# Shaping a nanobody against a sigma-70 family protein

The target was a sigma-70 family RNA polymerase sigma factor from Chitinophaga sancti, possibly a single domain of the protein. Sigma factors direct bacterial RNA polymerase to promoters.

Target sequence: MQEYEDALPPPLEASEQSKFISRAISELPPSEAIAITLYYMNENSVREISKITGLSMANVKIQLYRARKKLETKLAGLL

The binder was a nanobody, a single antibody domain with three variable loops, CDR1 to CDR3.

Starting nanobody sequence: QVQLQESGGGLVQAGGSLRLSCAASGSISRFLTVGWYRQAPGKEREQVAGITIFGGIKYADSVKGRFTISRDNDTVYLQMNSLKPEDTAVYYCAAVIREGSDIRDASTYWGQGTQVTVSS

A model of the two together, with the target as the first chain:
Amino acid sequence: MQEYEDALPPPLEASEQSKFISRAISELPPSEAIAITLYYMNENSVREISKITGLSMANVKIQLYRARKKLETKLAGLL
Amino acid sequence: QVQLQESGGGLVQAGGSLRLSCAASGSISRFLTVGWYRQAPGKEREQVAGITIFGGIKYADSVKGRFTISRDNDTVYLQMNSLKPEDTAVYYCAAVIREGSDIRDASTYWGQGTQVTVSS
């Protein structure tokens, strides 16, 4: 016998959202994908990313900016 | 493990403003998306606004120009201006939150809701 569901509709489907986000990141140019992953997923500072990638700190900031702008557009359908 | 807590609801006259907050408690894994939803008695829940970790924002047409979603560290806000009686509802925040470094290891969390009542 199924229990009646009453309070809230089902939550946002985490597995679908995470797949969509992961796919959007994989579609970025490599330096942008690496920078965004290190910054948001591994929580590295810009300085740490600079050391890991060999890019200047200024360049890392540019890669993150470009990645964010592209992801804003790519992820509009997620919301 | 993660709990979302809404605050800032209440009673306000039409034309007034309220600011809702949604904060996460417990161990921090960064959220991927946060949405504000509302449900009035006898109606279906609807998305009001949403924001992604990367800054993408979407609003329902019924609130564009009046509501603003924003983020400050681990807190997400909904500034509600020019409120109308039709905005009366329970407002919920919901978030998809990453549990660790793997983006695919995420879960959805809902707050308990906060009542917003707009009197005419």

Numbering ran sequentially along each chain, without an antibody numbering scheme. The site on the target included an N-terminal loop around P11 to E13, a helix carrying Q17, S18 and I21, the stretch from I36 to E43, and the C-terminal helix and tail, ending at L79.

All structures and binding effects here were computed, and only experiments could confirm them. Each step mutated the nanobody and compared the result with the baseline, the best design up to that point.

## CDR2 and the target's C-terminal region

Step 1 changed G to D at position 55 in CDR2, and the design ranked higher. Both residues only grazed target E72, while binder F54 lost its contact with target I21 and binder T108 lost a hydrogen bond to the backbone of target L12. These contacts did not explain the gain. D55 entered the baseline.

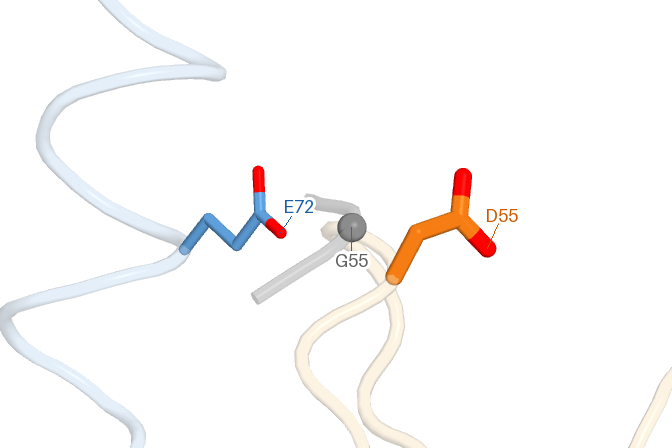
G to D at position 55 near target E72, with the old side chain gray, the new one orange and target residues blue. The close-ups each come from a single predicted structure, whose polar contacts are dashed; only those that persist from model to model count as bonds in the text.

Step 2, I to M at position 53, also ranked higher. Isoleucine had rested against target Y40; methionine kept that contact and reached target I21, probably because its longer, unbranched chain could span the hydrophobic surface. Binder I103 gained a backbone hydrogen bond to target S18, although binder L32 left that serine. M53 was carried forward.

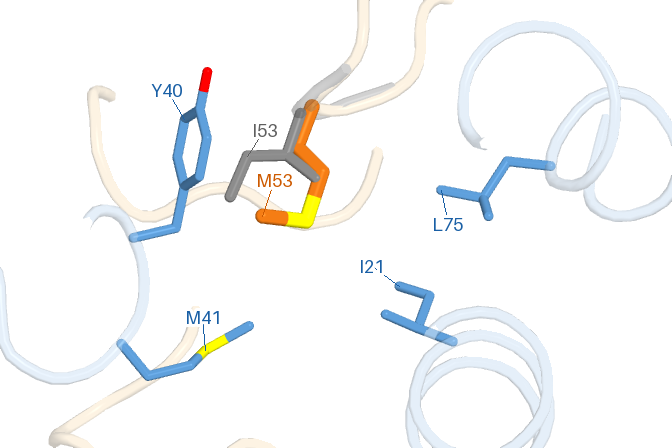
I to M at position 53, with target I21, Y40, M41 and L75.

In step 3, I to F at position 57 left the ranking about level. Either side chain merely brushed target L79, so the ring apparently found no additional surface to cover. The baseline kept isoleucine.

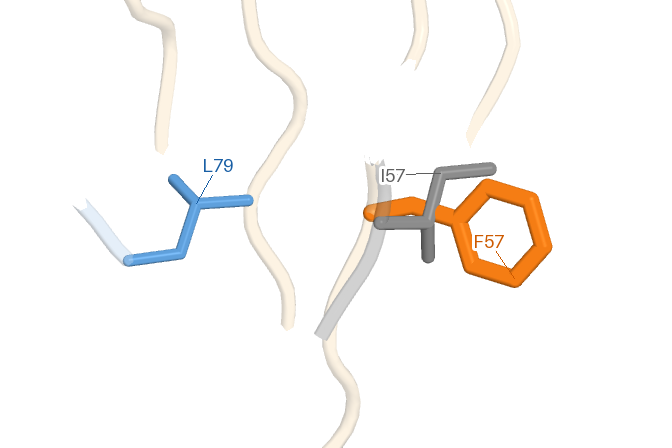
I to F at position 57, beside target L79.

## CDR1 and CDR3 across the target's helices

Step 4 combined T to Y at position 33 with S to T at position 101, and ranked far lower. No reliable binding arrangement emerged. Binder T33, in CDR1, had hydrogen-bonded to target Q17 and fitted against Q17, L78 and L79, whereas binder S101, in CDR3, only skimmed target M41 and N42. Crowding by tyrosine was a plausible cause, though neither mutation was tested alone.

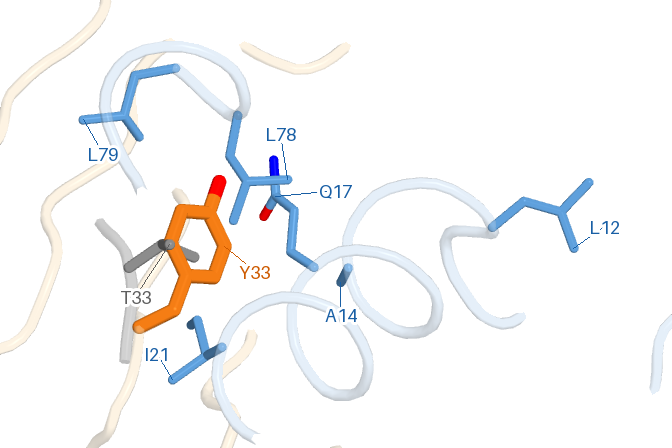
T to Y at position 33, with target L12, A14, Q17, I21, L78 and L79.

Step 5 paired G to R at position 100 with I to M at position 103, and the ranking hardly moved. Where glycine had made no lasting contact, arginine formed a salt bridge with target E43. Methionine retained target M41 but gave up isoleucine's packing on target S18 and I21 and its backbone hydrogen bond to S18. Gain and loss may have cancelled, and neither mutation was kept.

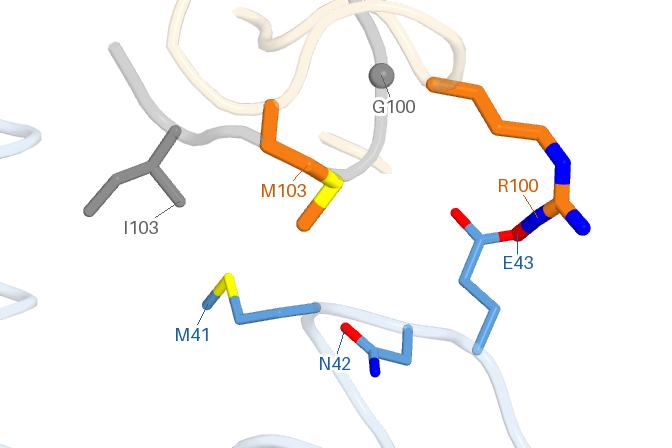
G to R at position 100 and I to M at position 103 near target M41, N42 and E43, with the old binder laid onto the new pose.

With A to W at position 94 and V to Y at position 96, step 6 ranked far lower. Binder A94 had scarcely reached target L12, and tryptophan lay against target P11. Tyrosine kept valine's contacts with target A14 and Q17 and hydrogen-bonded to the A14 backbone, but lost L12.

The nanobody shifted, gaining contacts that included a salt bridge from its D55 to target R68. However, its T33 lost packing on target Q17, its M53 left target I21, and its I103 lost the bond to target S18. The two bulky rings in CDR3 may together have displaced a better fit.

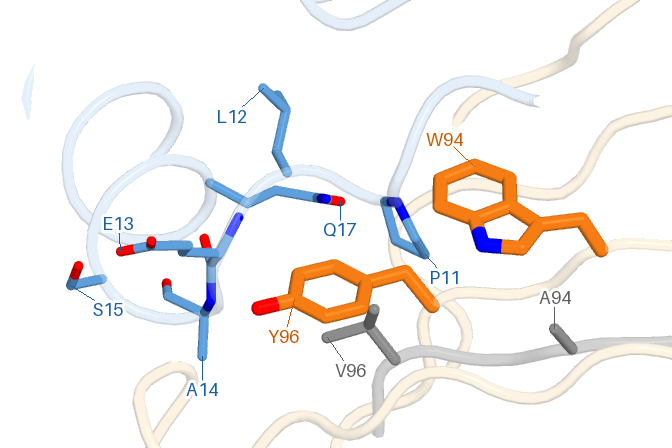
A to W at position 94 and V to Y at position 96, with target P11 through S15 and Q17.

Step 7 made L to I at position 32 and I to V at position 103, giving a design that ranked lower. Position 32 still touched target I21. The shorter valine preserved the interactions with target S18 and M41 but no longer reached I21. Thinner hydrophobic coverage was one possible reason, though the altered branching at position 32 could also have mattered.

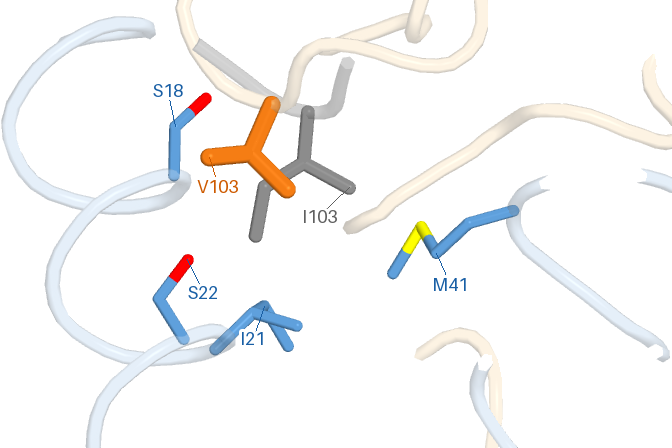
I to V at position 103, with target S18, I21, S22 and M41.

Step 8, L to A at position 32 plus V to M at position 96, ranked far lower. The variant could not be placed on the target with confidence. Alanine removed most of the side chain that had covered target I21, while methionine lengthened one that had nestled against target L12, A14 and Q17. A gap, crowding or both could have been responsible.

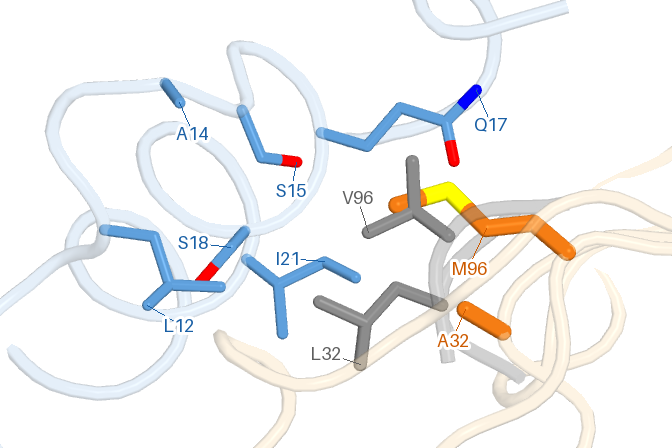
L to A at position 32 and V to M at position 96, with target L12, A14, S15, Q17, S18 and I21.

## The loops around target Y40 and L79

Step 9 changed F to P at position 54, and the design ranked far lower. Its placement became uncertain. The phenylalanine had occupied a hydrophobic pocket lined by target I36, Y40, L71 and L75. Proline offered much less surface and restricted the backbone, so it probably left the pocket unfilled and may have distorted CDR2.

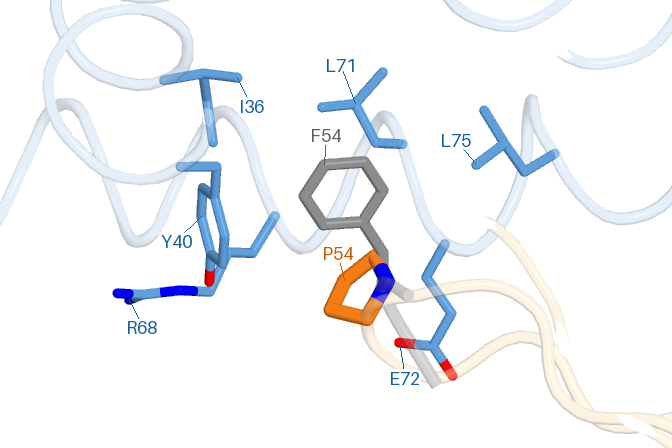
F to P at position 54, laid onto the earlier design's pose, with target I36, Y40, R68, L71, E72 and L75.

G to L at position 50, in step 10, ranked about the same as the baseline. Glycine had hardly met target L79; leucine pressed against L79 and A76, and the nanobody moved. Binder L32 traded target I21 for L78, and binder T33 and Y37 gained hydrogen bonds to the target's C-terminal backbone. Meanwhile T33 lost its bond to target Q17, and binder R30 its salt bridge to target E43. The exchange seemed roughly even, and glycine stayed.

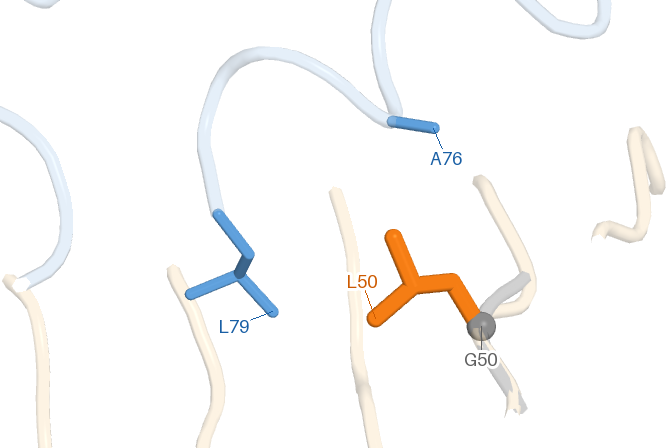
G to L at position 50 near target A76 and L79, with the old binder laid onto the new pose.

Step 11 joined F to L at position 54 with S to P at position 101, and ranked lower. Leucine held target Y40, L71 and L75 but fell short of I36. Proline, like serine, stayed at the fringe of target M41 and N42. New contacts from binder M53 to target M41 and binder W110 to target P11 did not compensate. Poorer pocket filling was the likelier cause, although proline could have contributed.

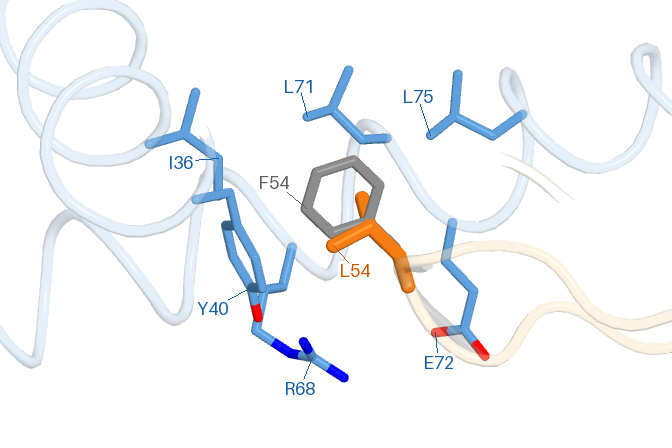
F to L at position 54, with target I36, Y40, R68, L71, E72 and L75.

The design in step 12, R to N at position 98, ranked lower. Arginine had hydrogen-bonded to the backbone of target Y40 and M41, lain along M41 and formed a salt bridge with target E43. Asparagine made no persistent contact, presumably lacking the necessary reach and charge. Added packing of binder R30 against E43 did not offset the loss.

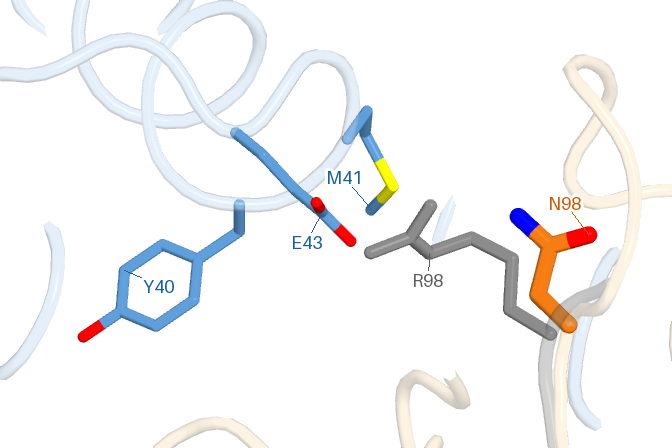
R to N at position 98, with target Y40, M41 and E43.

Step 13 made F to I at position 54 and likewise ranked lower. Isoleucine touched target Y40, L71 and L75 but missed I36, and binder T52 lost target L75. Binder S29 gained a hydrogen bond to target E43, and binder M53 reached target M41. Even so, this single mutation suggested that hydrophobicity could not substitute for the ring's size and shape.

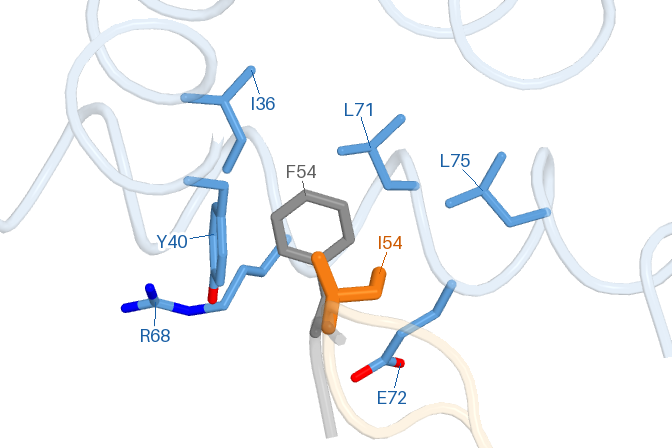
F to I at position 54, with target I36, Y40, R68, L71, E72 and L75.

## From the target's N-terminal loop to its tail

Step 14 combined L to F at position 32 with A to R at position 94, and the design ranked higher. Phenylalanine extended leucine's coverage of target I21 to Q17 and S18, while binder I103 stopped packing against S18. Arginine went well beyond alanine's glancing contact: it lay against target P11, hydrogen-bonded to the L12 backbone and formed a salt bridge with E13.

A broad ring suited the helix face, and a long, positive side chain suited the acidic loop, but their separate contributions were unknown. Both entered the baseline.

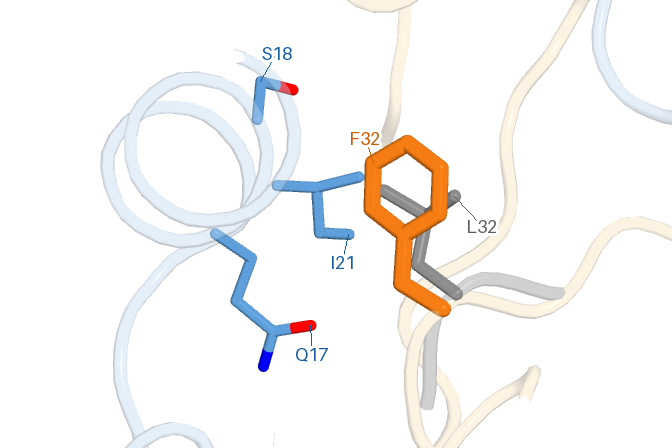
L to F at position 32, with target Q17, S18 and I21.

Step 15 repeated F to I at position 54 on this baseline, and it ranked lower. Isoleucine picked up target E72, binder M53 reached target M41, and binder T108 bonded to the backbone of target A14. Yet position 54 again lost target I36, and binder T52 lost target L75, supporting the earlier interpretation.

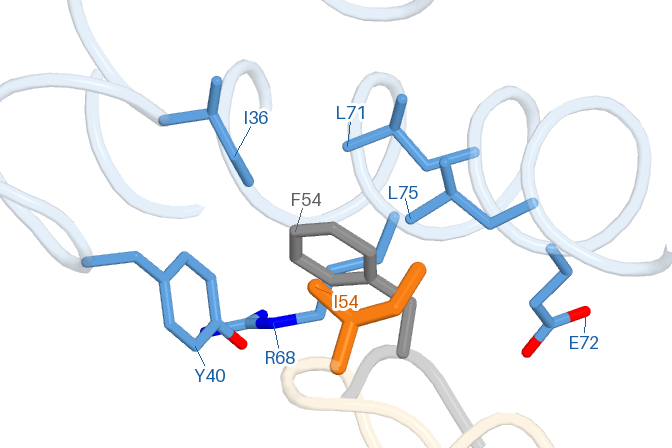
F to I at position 54 on the updated baseline, with target I36, Y40, R68, L71, E72 and L75.

In step 16, K to S at position 58 together with R to A at position 94 ranked far lower. No dependable pose was found. Binder K58 had lain against target L79 and hydrogen-bonded to its backbone, while binder R94 had held target P11, L12 and E13. Earlier baselines had tolerated alanine at 94, which cast suspicion on the loss of lysine, or on shortening both side chains at once.

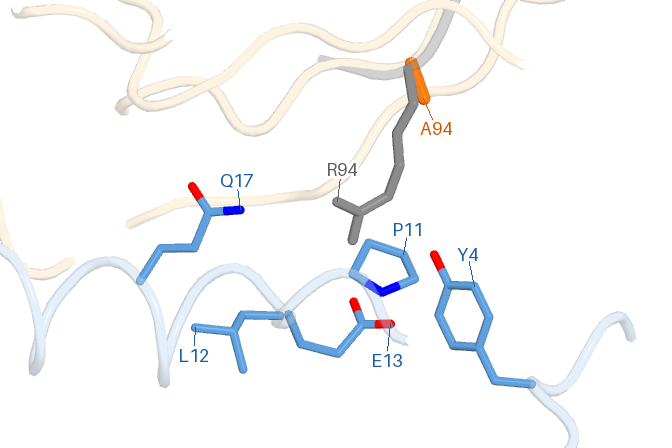
R to A at position 94, laid onto the earlier design's pose, with target Y4, P11, L12, E13 and Q17.

Step 17 made F to L at position 54 alone, and the design ranked far lower. Leucine kept target Y40, L71 and L75 and added packing and a backbone hydrogen bond with target R68. It still missed I36, and binder M53 lost target I21. The new contacts apparently could not replace the ring's fit.

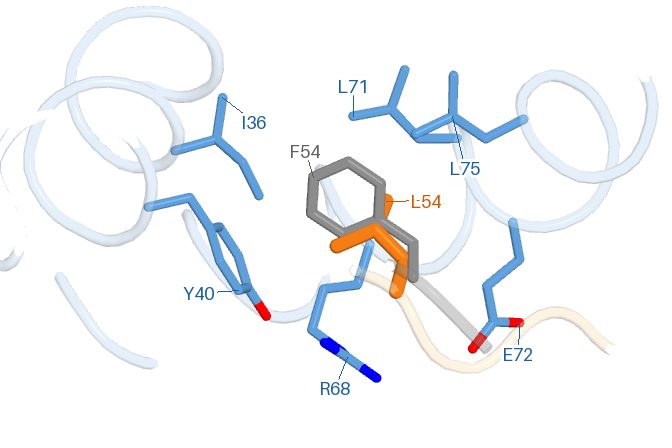
F to L at position 54 on the updated baseline, with target I36, Y40, R68, L71, E72 and L75.

Step 18, G to D at position 50, ranked far lower. Aspartate came against target L79, which glycine had only grazed. Binder F54 gained target R68, but binder T33 lost L79 and binder M53 lost target I21. Since leucine had been tolerated here on an earlier baseline, a negative charge beside the hydrophobic terminal residue seemed a likelier problem than size alone.

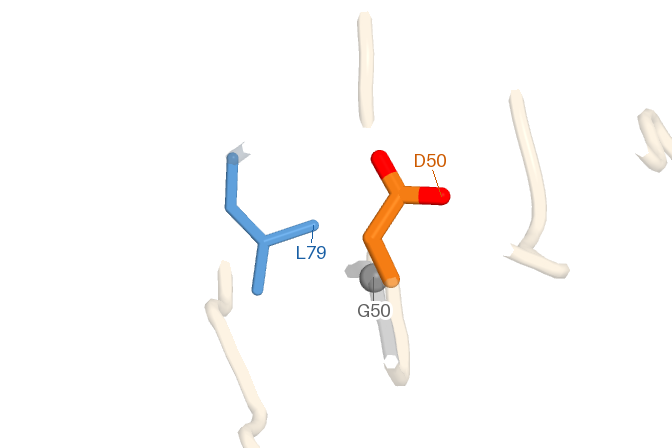
G to D at position 50, beside target L79.

Step 19 changed S to G at position 101, with essentially no change in rank. Serine had skimmed target M41 and N42, and glycine skimmed only M41, suggesting that this side chain contributed little. The baseline remained as it was.

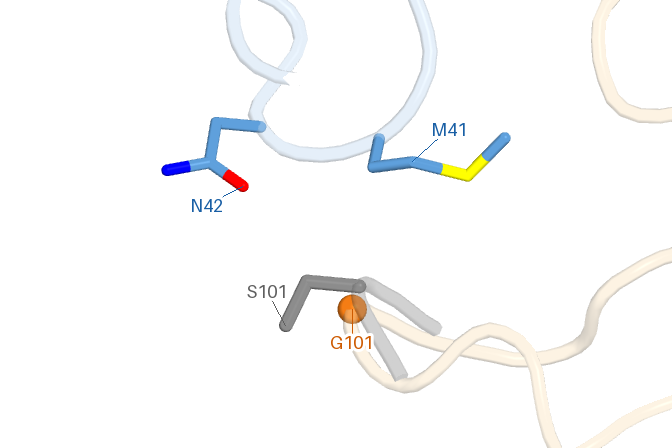
S to G at position 101, with target M41 and N42.

## The interface as a whole

The best design came from step 14 and ranked far higher than the starting nanobody, with a confidently predicted interface. It carried L to F at position 32, I to M at position 53, G to D at position 55 and A to R at position 94.

Final nanobody sequence: QVQLQESGGGLVQAGGSLRLSCAASGSISRFFTVGWYRQAPGKEREQVAGITMFDGIKYADSVKGRFTISRDNDTVYLQMNSLKPEDTAVYYCRAVIREGSDIRDASTYWGQGTQVTVSS

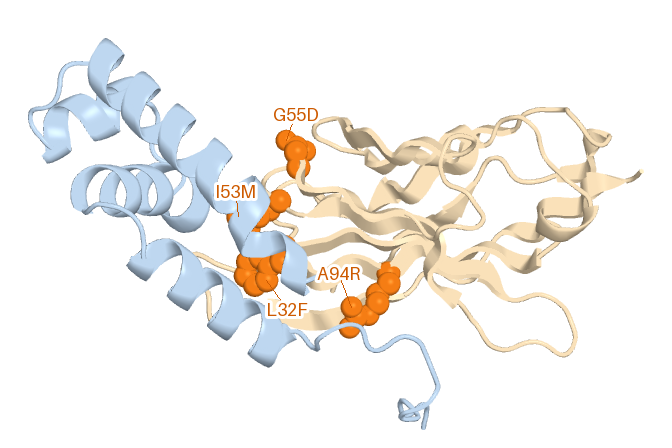
The final complex, with the target pale blue, the binder pale orange and side chains differing from the start as orange spheres.

The predictions favored a hydrophobic core built on binder F54, whose ring filled the pocket of target I36, Y40, L71 and L75. Around target I21, they favored a flexible methionine at binder position 53 and, on evidence from paired mutations, phenylalanine at 32 and isoleucine at 103. Compact T33 and V96 on the binder appeared to suit the surface around target Q17.

At the edges, the predictions favored long, positive binder side chains: R98 for target E43 and the neighboring backbone and, less certainly, R94 for target E13 and K58 for target L79. Binder D55 helped for no evident reason, while the single mutations at 57 and 101 mattered little. The predictions argued against replacing the ring at 54 with leucine, isoleucine or proline, shortening R98, placing aspartate at 50 and, more tentatively, adding bulk at 33 or 96.